# Minibinder design review: a type II secretion protein E domain

A lysine on one of the target's strands stood out at this site, offering the starting minibinder a backbone hydrogen bond, a packing surface and a salt bridge. The target was a bacterial type II secretion system protein E domain-containing protein.

Target sequence: MILIGEIRDTETMEHAIAFAETGHLCLGTLHANNANQALDRIINFFPEERRNQLLMDISSNMKAIISQRLVRTQDGKGRRAAVEILLNTPLIAENILKGHFHNLKEIMTKSRELGMQTFDQALFDLYNEGDISYDEALRNADSVNELRLQIKLKGNRPESSVVMTPLNMVKEETEQQEP

Starting binder, 72 residues: FRRAYALGPLRPPPDGSIVFIVFYKSSDPSAEEEDRLVIRRMVRIAREVAERWARGEEIDPEVFEEIARKYQ

In silico complex, binder last:
Amino acid sequence: MILIGEIRDTETMEHAIAFAETGHLCLGTLHANNANQALDRIINFFPEERRNQLLMDISSNMKAIISQRLVRTQDGKGRRAAVEILLNTPLIAENILKGHFHNLKEIMTKSRELGMQTFDQALFDLYNEGDISYDEALRNADSVNELRLQIKLKGNRPESSVVMTPLNMVKEETEQQEP
Amino acid sequence: FRRAYALGPLRPPPDGSIVFIVFYKSSDPSAEEEDRLVIRRMVRIAREVAERWARGEEIDPEVFEEIARKYQ
Repeated sequence: MILIGEIRDTETMEHAIAFAETGHLCLGTLHANNANQALDRIINFFPEERRNQLLMDISSNMKAIISQRLVRTQDGKGRRAAVEILLNTPLIAENILKGHFHNLKEIMTKSRELGMQTFDQALFDLYNEGDISYDEALRNADSVNELRLQIKLKGNRPESSVVMTPLNMVKEETEQQEP
Repeated sequence: FRRAYALGPLRPPPDGSIVFIVFYKSSDPSAEEEDRLVIRRMVRIAREVAERWARGEEIDPEVFEEIARKYQ
């Protein structure tokens, strides 16, 4: 396995592809908010005349894009990772080859049985399991209104069964500062 | 393992978002089971990296290799 570190330019991306084509498992990182943004950033490392070849190389050699966000836990004492998982199935590969990155989120949403998931699905699971609050899930969502509706329709947490922190204990600094 | 482009610890960005990209070309189209195992391994590695970052840990290349070996 080869760790490349942060991919910031064409040379690094070309080395990752070359290692994969010679049968090595290769891992790179990017600063990006999700798989779509990561692919856009990668494309922008390359001049336009080289982009079709790059899309072919990605569609052939990329296996997964795993995106992560840190969200606050329900008790406010820690953080959890919400994980988006894109797998390069034939349908995903076809859309990457065509540069149709806007289709990827819908495909991931519909492909949970293949091991894919969006951020909003990960946030739903974390909320539904009691790990994060309703407000934290919505604050971090890519589609706030769609996540709100899913929680309303599919949530099995109709009301917190844990001890709720009283409002006067959460944010008292402003109230105590006003005589 | 080759670390030619490892320039320092893997740190979360200030907004807490980071992407792992996995590159792998199987030599045989009938290697679908091997591909599935590789992907499961990479998801487990990415999840542990995230959990360590949530605890405030930095992940230098040596720590990352230990995590990767843990999930062989």

The binder's second strand paired with target backbone on both sides, along Cys26 to Leu30 and along Lys63 (that lysine) to Gln68. Its first helix covered target Leu25, Ile66, Ile85 and Leu87. All structures and outcomes here were computed, and none was measured.

## F23H

F23H was predicted to be neutral and was not kept. On the binder's second strand, histidine preserved the backbone bond to target Cys26 and the contact with Met62. It exchanged packing on target Met13 and Ala16 for Ile17, Asn61 and a hydrogen bond to Asp57, perhaps an even trade.

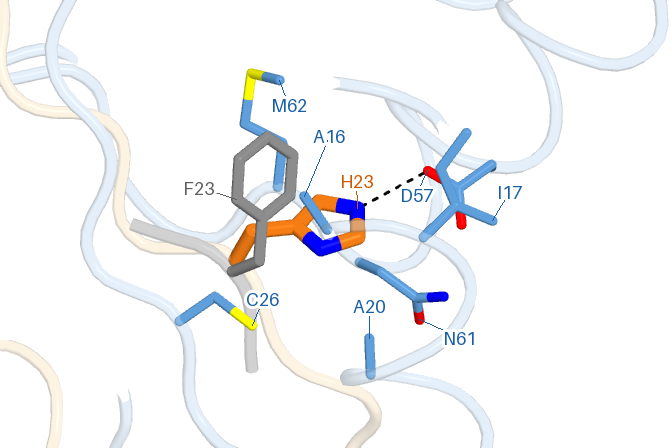
F23H near target Ile17, Asp57 and Met62, with the old side chain gray, the new one orange and target residues blue. In every panel, a dashed line is a polar contact in that particular model; the text counts only contacts that most of the models share.

## S17K

S17K was predicted to improve binding and gave the best design so far. Serine, early in the second strand, had only grazed the target, whereas lysine hydrogen-bonded to target Asn33 and lay against Asn33 and Arg69. Its longer reach apparently outweighed the nearby positive charge of Arg69.

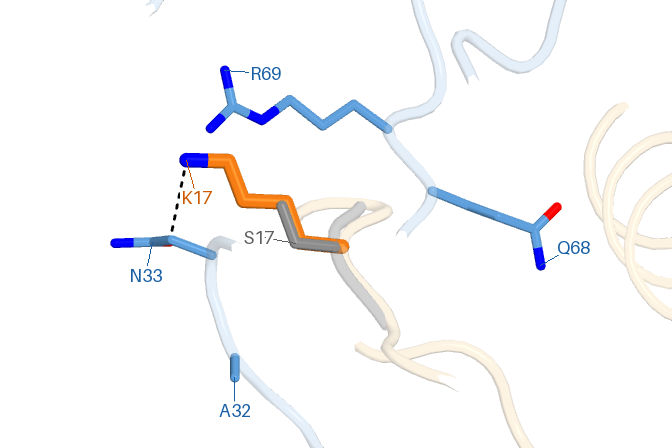
S17K beside target Asn33 and Arg69.

## A6L+A46Q

This candidate, A6L+A46Q, was expected to hurt and was dropped. Binder position 6, in the first strand, touched target Leu3 either way. In the first helix, Gln46 added a hydrogen bond to the backbone of target Ile66, while binder Asp15 lost its contacts with target His31. Crowding beneath the helix was possible, but neither mutation was tested alone.

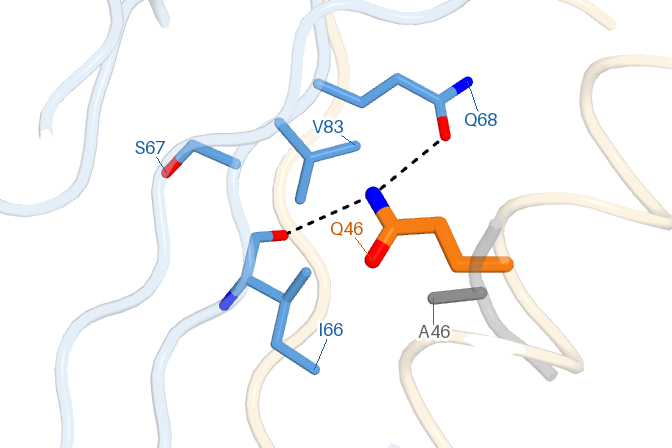
A46Q with target Ile66, Gln68 and Val83.

## I18L

No real change was predicted for I18L, so Ile18 stayed. Leucine kept this second-strand position's backbone bond to target Gln68 and its packing on Thr29. It also reached target His31, without evident benefit.

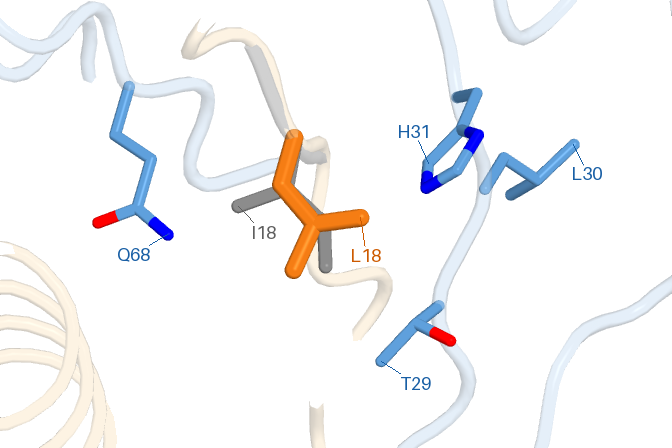
I18L near target Thr29, His31 and Gln68.

## L10I+I39V

The pair L10I+I39V was predicted to be neutral and was set aside. Binder loop residue 10 lost its hold on target Leu3, and the shorter helix residue 39 touched target Ala64 instead of Lys63 and Leu87. The original contacts seemed dispensable or replaceable.

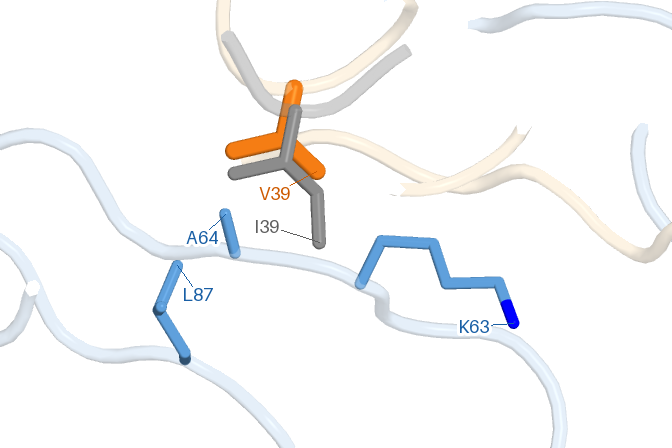
I39V among target Lys63, Ala64 and Leu87.

## I18F+R47L

I18F+R47L was expected neither to help nor to hurt, and was not adopted. Binder Phe18 kept the backbone pairing but shifted its packing from target Thr29 to Gln68. In the helix, Leu47 touched target Val83 as arginine had. Binder Lys17 lost its hydrogen bond to target Asn33 with no net penalty.

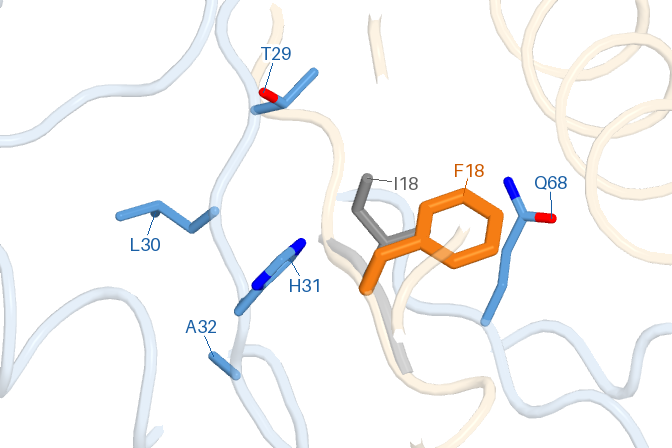
I18F beside target Thr29, His31 and Gln68.

## A6I

Predicted binding held level with A6I, and alanine remained. Both side chains rested on target Leu3, so the extra bulk found no new partner, while the binder's first helix lost packing on target Val83 and Arg79.

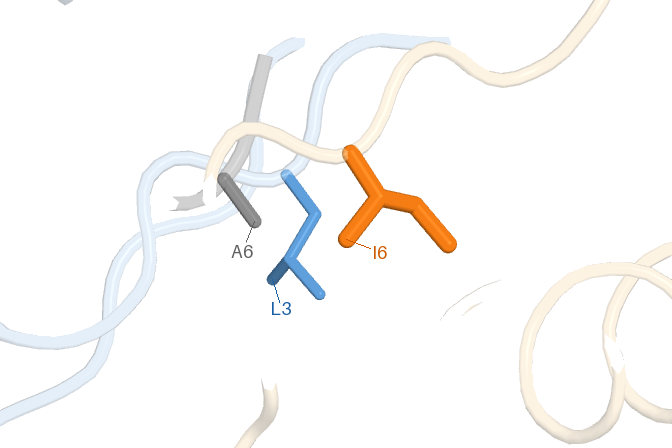
A6I against target Leu3, with the old binder overlaid on the new pose.

## L7I

L7I was predicted to be neutral and was not retained. Leucine in this binder loop had only brushed target Ile4. Isoleucine packed against target Ile2, Leu3 and Ile4 and made a backbone bond to Leu3. The contacts did not explain why no gain followed.

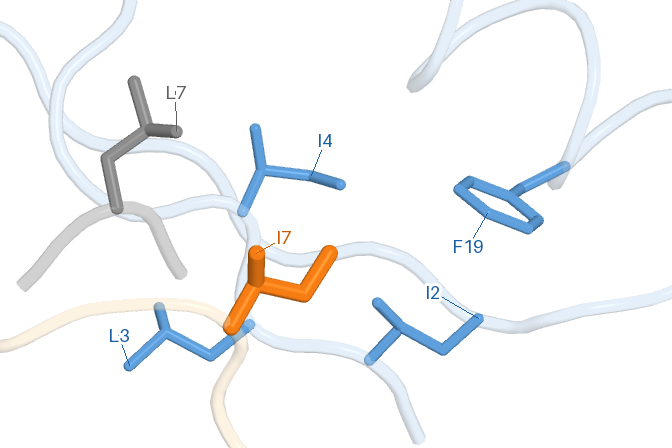
L7I near target Ile2, Leu3 and Ile4, with the old binder overlaid on the new pose.

## F23M

Little difference was expected from F23M, so binder Phe23 stayed. Methionine still met target Met13, Ala16 and Met62, trading packing on Ile7 and Cys26 for Ile17 and Asn61. Together with F23H, this suggested a pocket tolerant of several fairly large side chains.

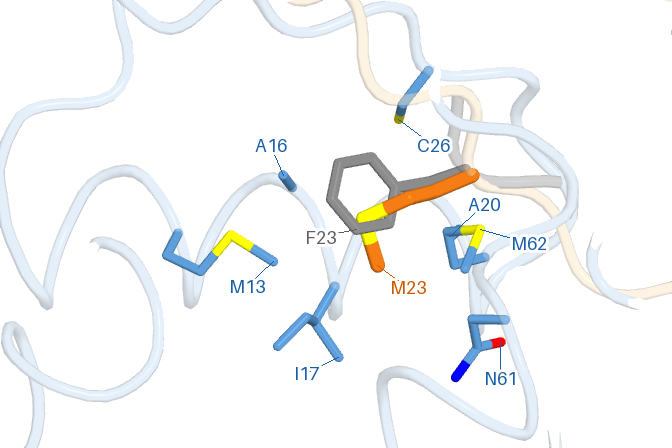
F23M among target Met13, Ala16, Ile17 and Met62.

## A4K

A4K was predicted to leave binding unchanged and was passed over. In the binder's first strand, alanine had skimmed target Leu3 and lysine only skimmed Ile2, probably too little contact for either to matter.

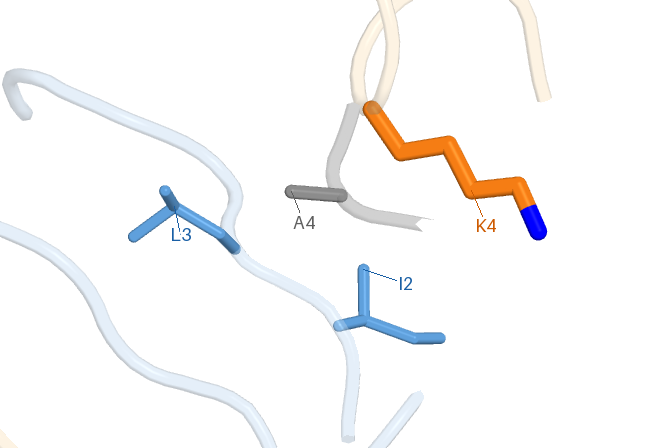
A4K near target Ile2 and Leu3, with the old binder overlaid on the new pose.

## G8E+F20Y

G8E+F20Y was predicted to be beneficial and joined S17K in the best design so far. Binder loop residue Gly8 had lacked a steady partner. Glutamate formed a salt bridge with target Arg8, hydrogen-bonded to the backbone of Glu6 and touched Gly5. On the binder's second strand, Tyr20 kept contact with target Thr29 and the backbone bond to Ile66, but gave up packing on Leu27 and Gln68. The new charge pairing was a plausible cause, although no candidate separated the mutations.

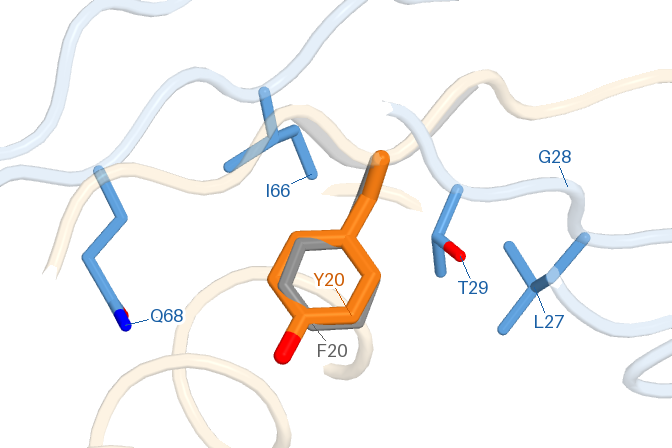
F20Y with target Leu27, Thr29, Ile66 and Gln68.

## L10K+V19T

L10K+V19T was predicted to impair binding and was discarded. Binder Val19, on the second strand, had nestled against target Ala32, Asn34, Ala38 and Ser67. Threonine hydrogen-bonded to Ser67 and the Ala32 backbone but packed only on Ser67. Binder Lys10 and Ala6 lost contact with target Leu3, and binder Tyr5 lost its backbone pairing with target Met1 and Leu3. Either reduced nonpolar packing or a loosened first strand could have been responsible.

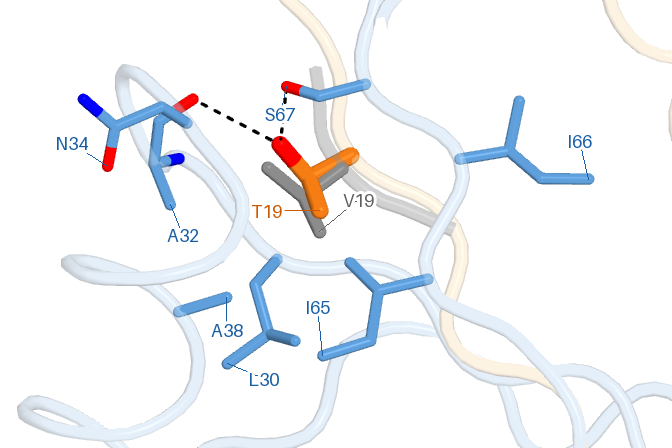
V19T among target Ala32, Asn34, Ala38 and Ser67.

## V22I

The prediction for V22I was neutral, and valine was kept. Isoleucine preserved the second strand's backbone bonds to target Lys63 and Ala64 and added packing on Ile66. Binder Met42 lost contact with that same residue, which may have offset the gain.

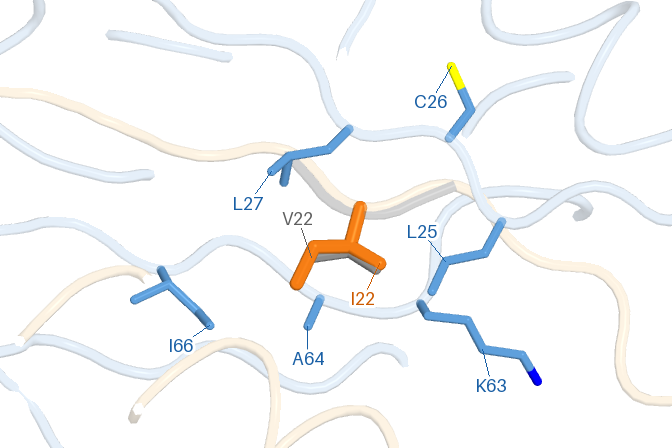
V22I near target Leu27, Ala64 and Ile66.

## V43I

V43I was expected to have little effect and was not carried forward. Either side chain at this helix position lay against target Ile66 and Ile85, so valine apparently sufficed.

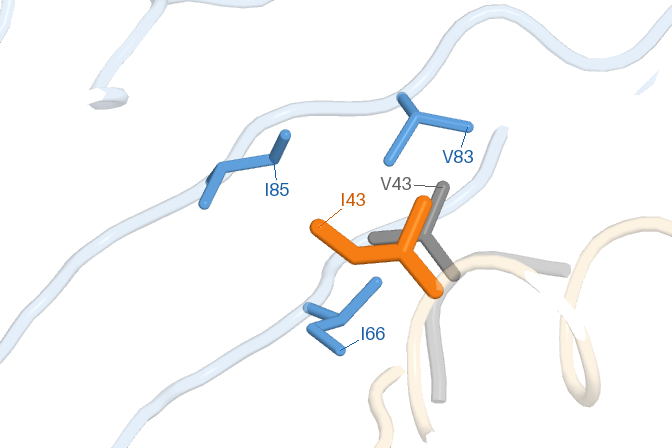
V43I beside target Ile66, Val83 and Ile85.

## M42S

M42S was expected to help, and it was kept. Methionine in the binder's first helix had pressed against target Met1, Leu27 and Ile66, which serine scarcely reached. Elsewhere, binder Ile39 gained contact with target Lys63, and binder Phe23 lost target Ile7. The contacts did not account for the improvement, though a smaller residue might have let the helix settle more comfortably.

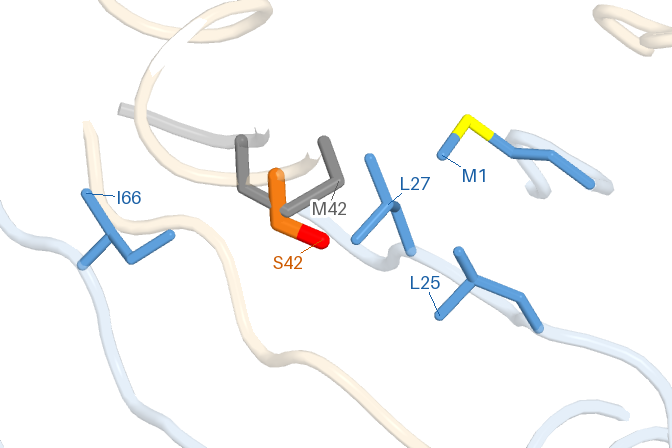
M42S with target Met1, Leu25, Leu27 and Ile66.

## S17K+G8E+F20Y+M42S

The best design overall carried these four mutations. It was predicted to bind far better than the start, with a confidently modelled interface.

Final sequence: FRRAYALEPLRPPPDGKIVYIVFYKSSDPSAEEEDRLVIRRSVRIAREVAERWARGEEIDPEVFEEIARKYQ

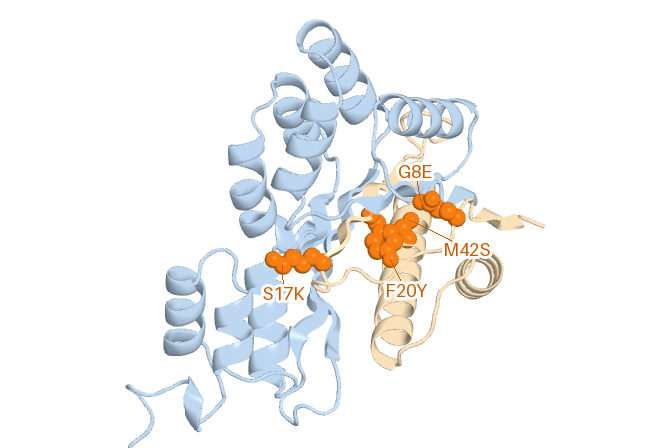
The final complex, with the target pale blue, the binder pale orange and the mutated side chains as orange spheres.

The predictions favored a binder strand, positions 18 to 23, paired with target backbone on both sides. It carried nonpolar Val19 and Ile21, an aromatic residue at 20 and valine or isoleucine at 22. Position 18 accepted several hydrophobic residues, and 23 accepted phenylalanine, methionine or histidine. Binder Arg3, Tyr5 and Leu7 added backbone pairing with the target's N-terminal strand, while the first helix supplied aliphatic side chains at 39 and 43 and Asp35 opposite target Lys63.

Around that core, the predictions favored lysine at binder position 17, small serine at 42, and Glu8 facing target Arg8 in combination with Tyr20. Swaps among hydrophobic residues brought no predicted gain. The combinations to avoid were A6L+A46Q and L10K+V19T, both predicted to be deleterious despite forming new hydrogen bonds.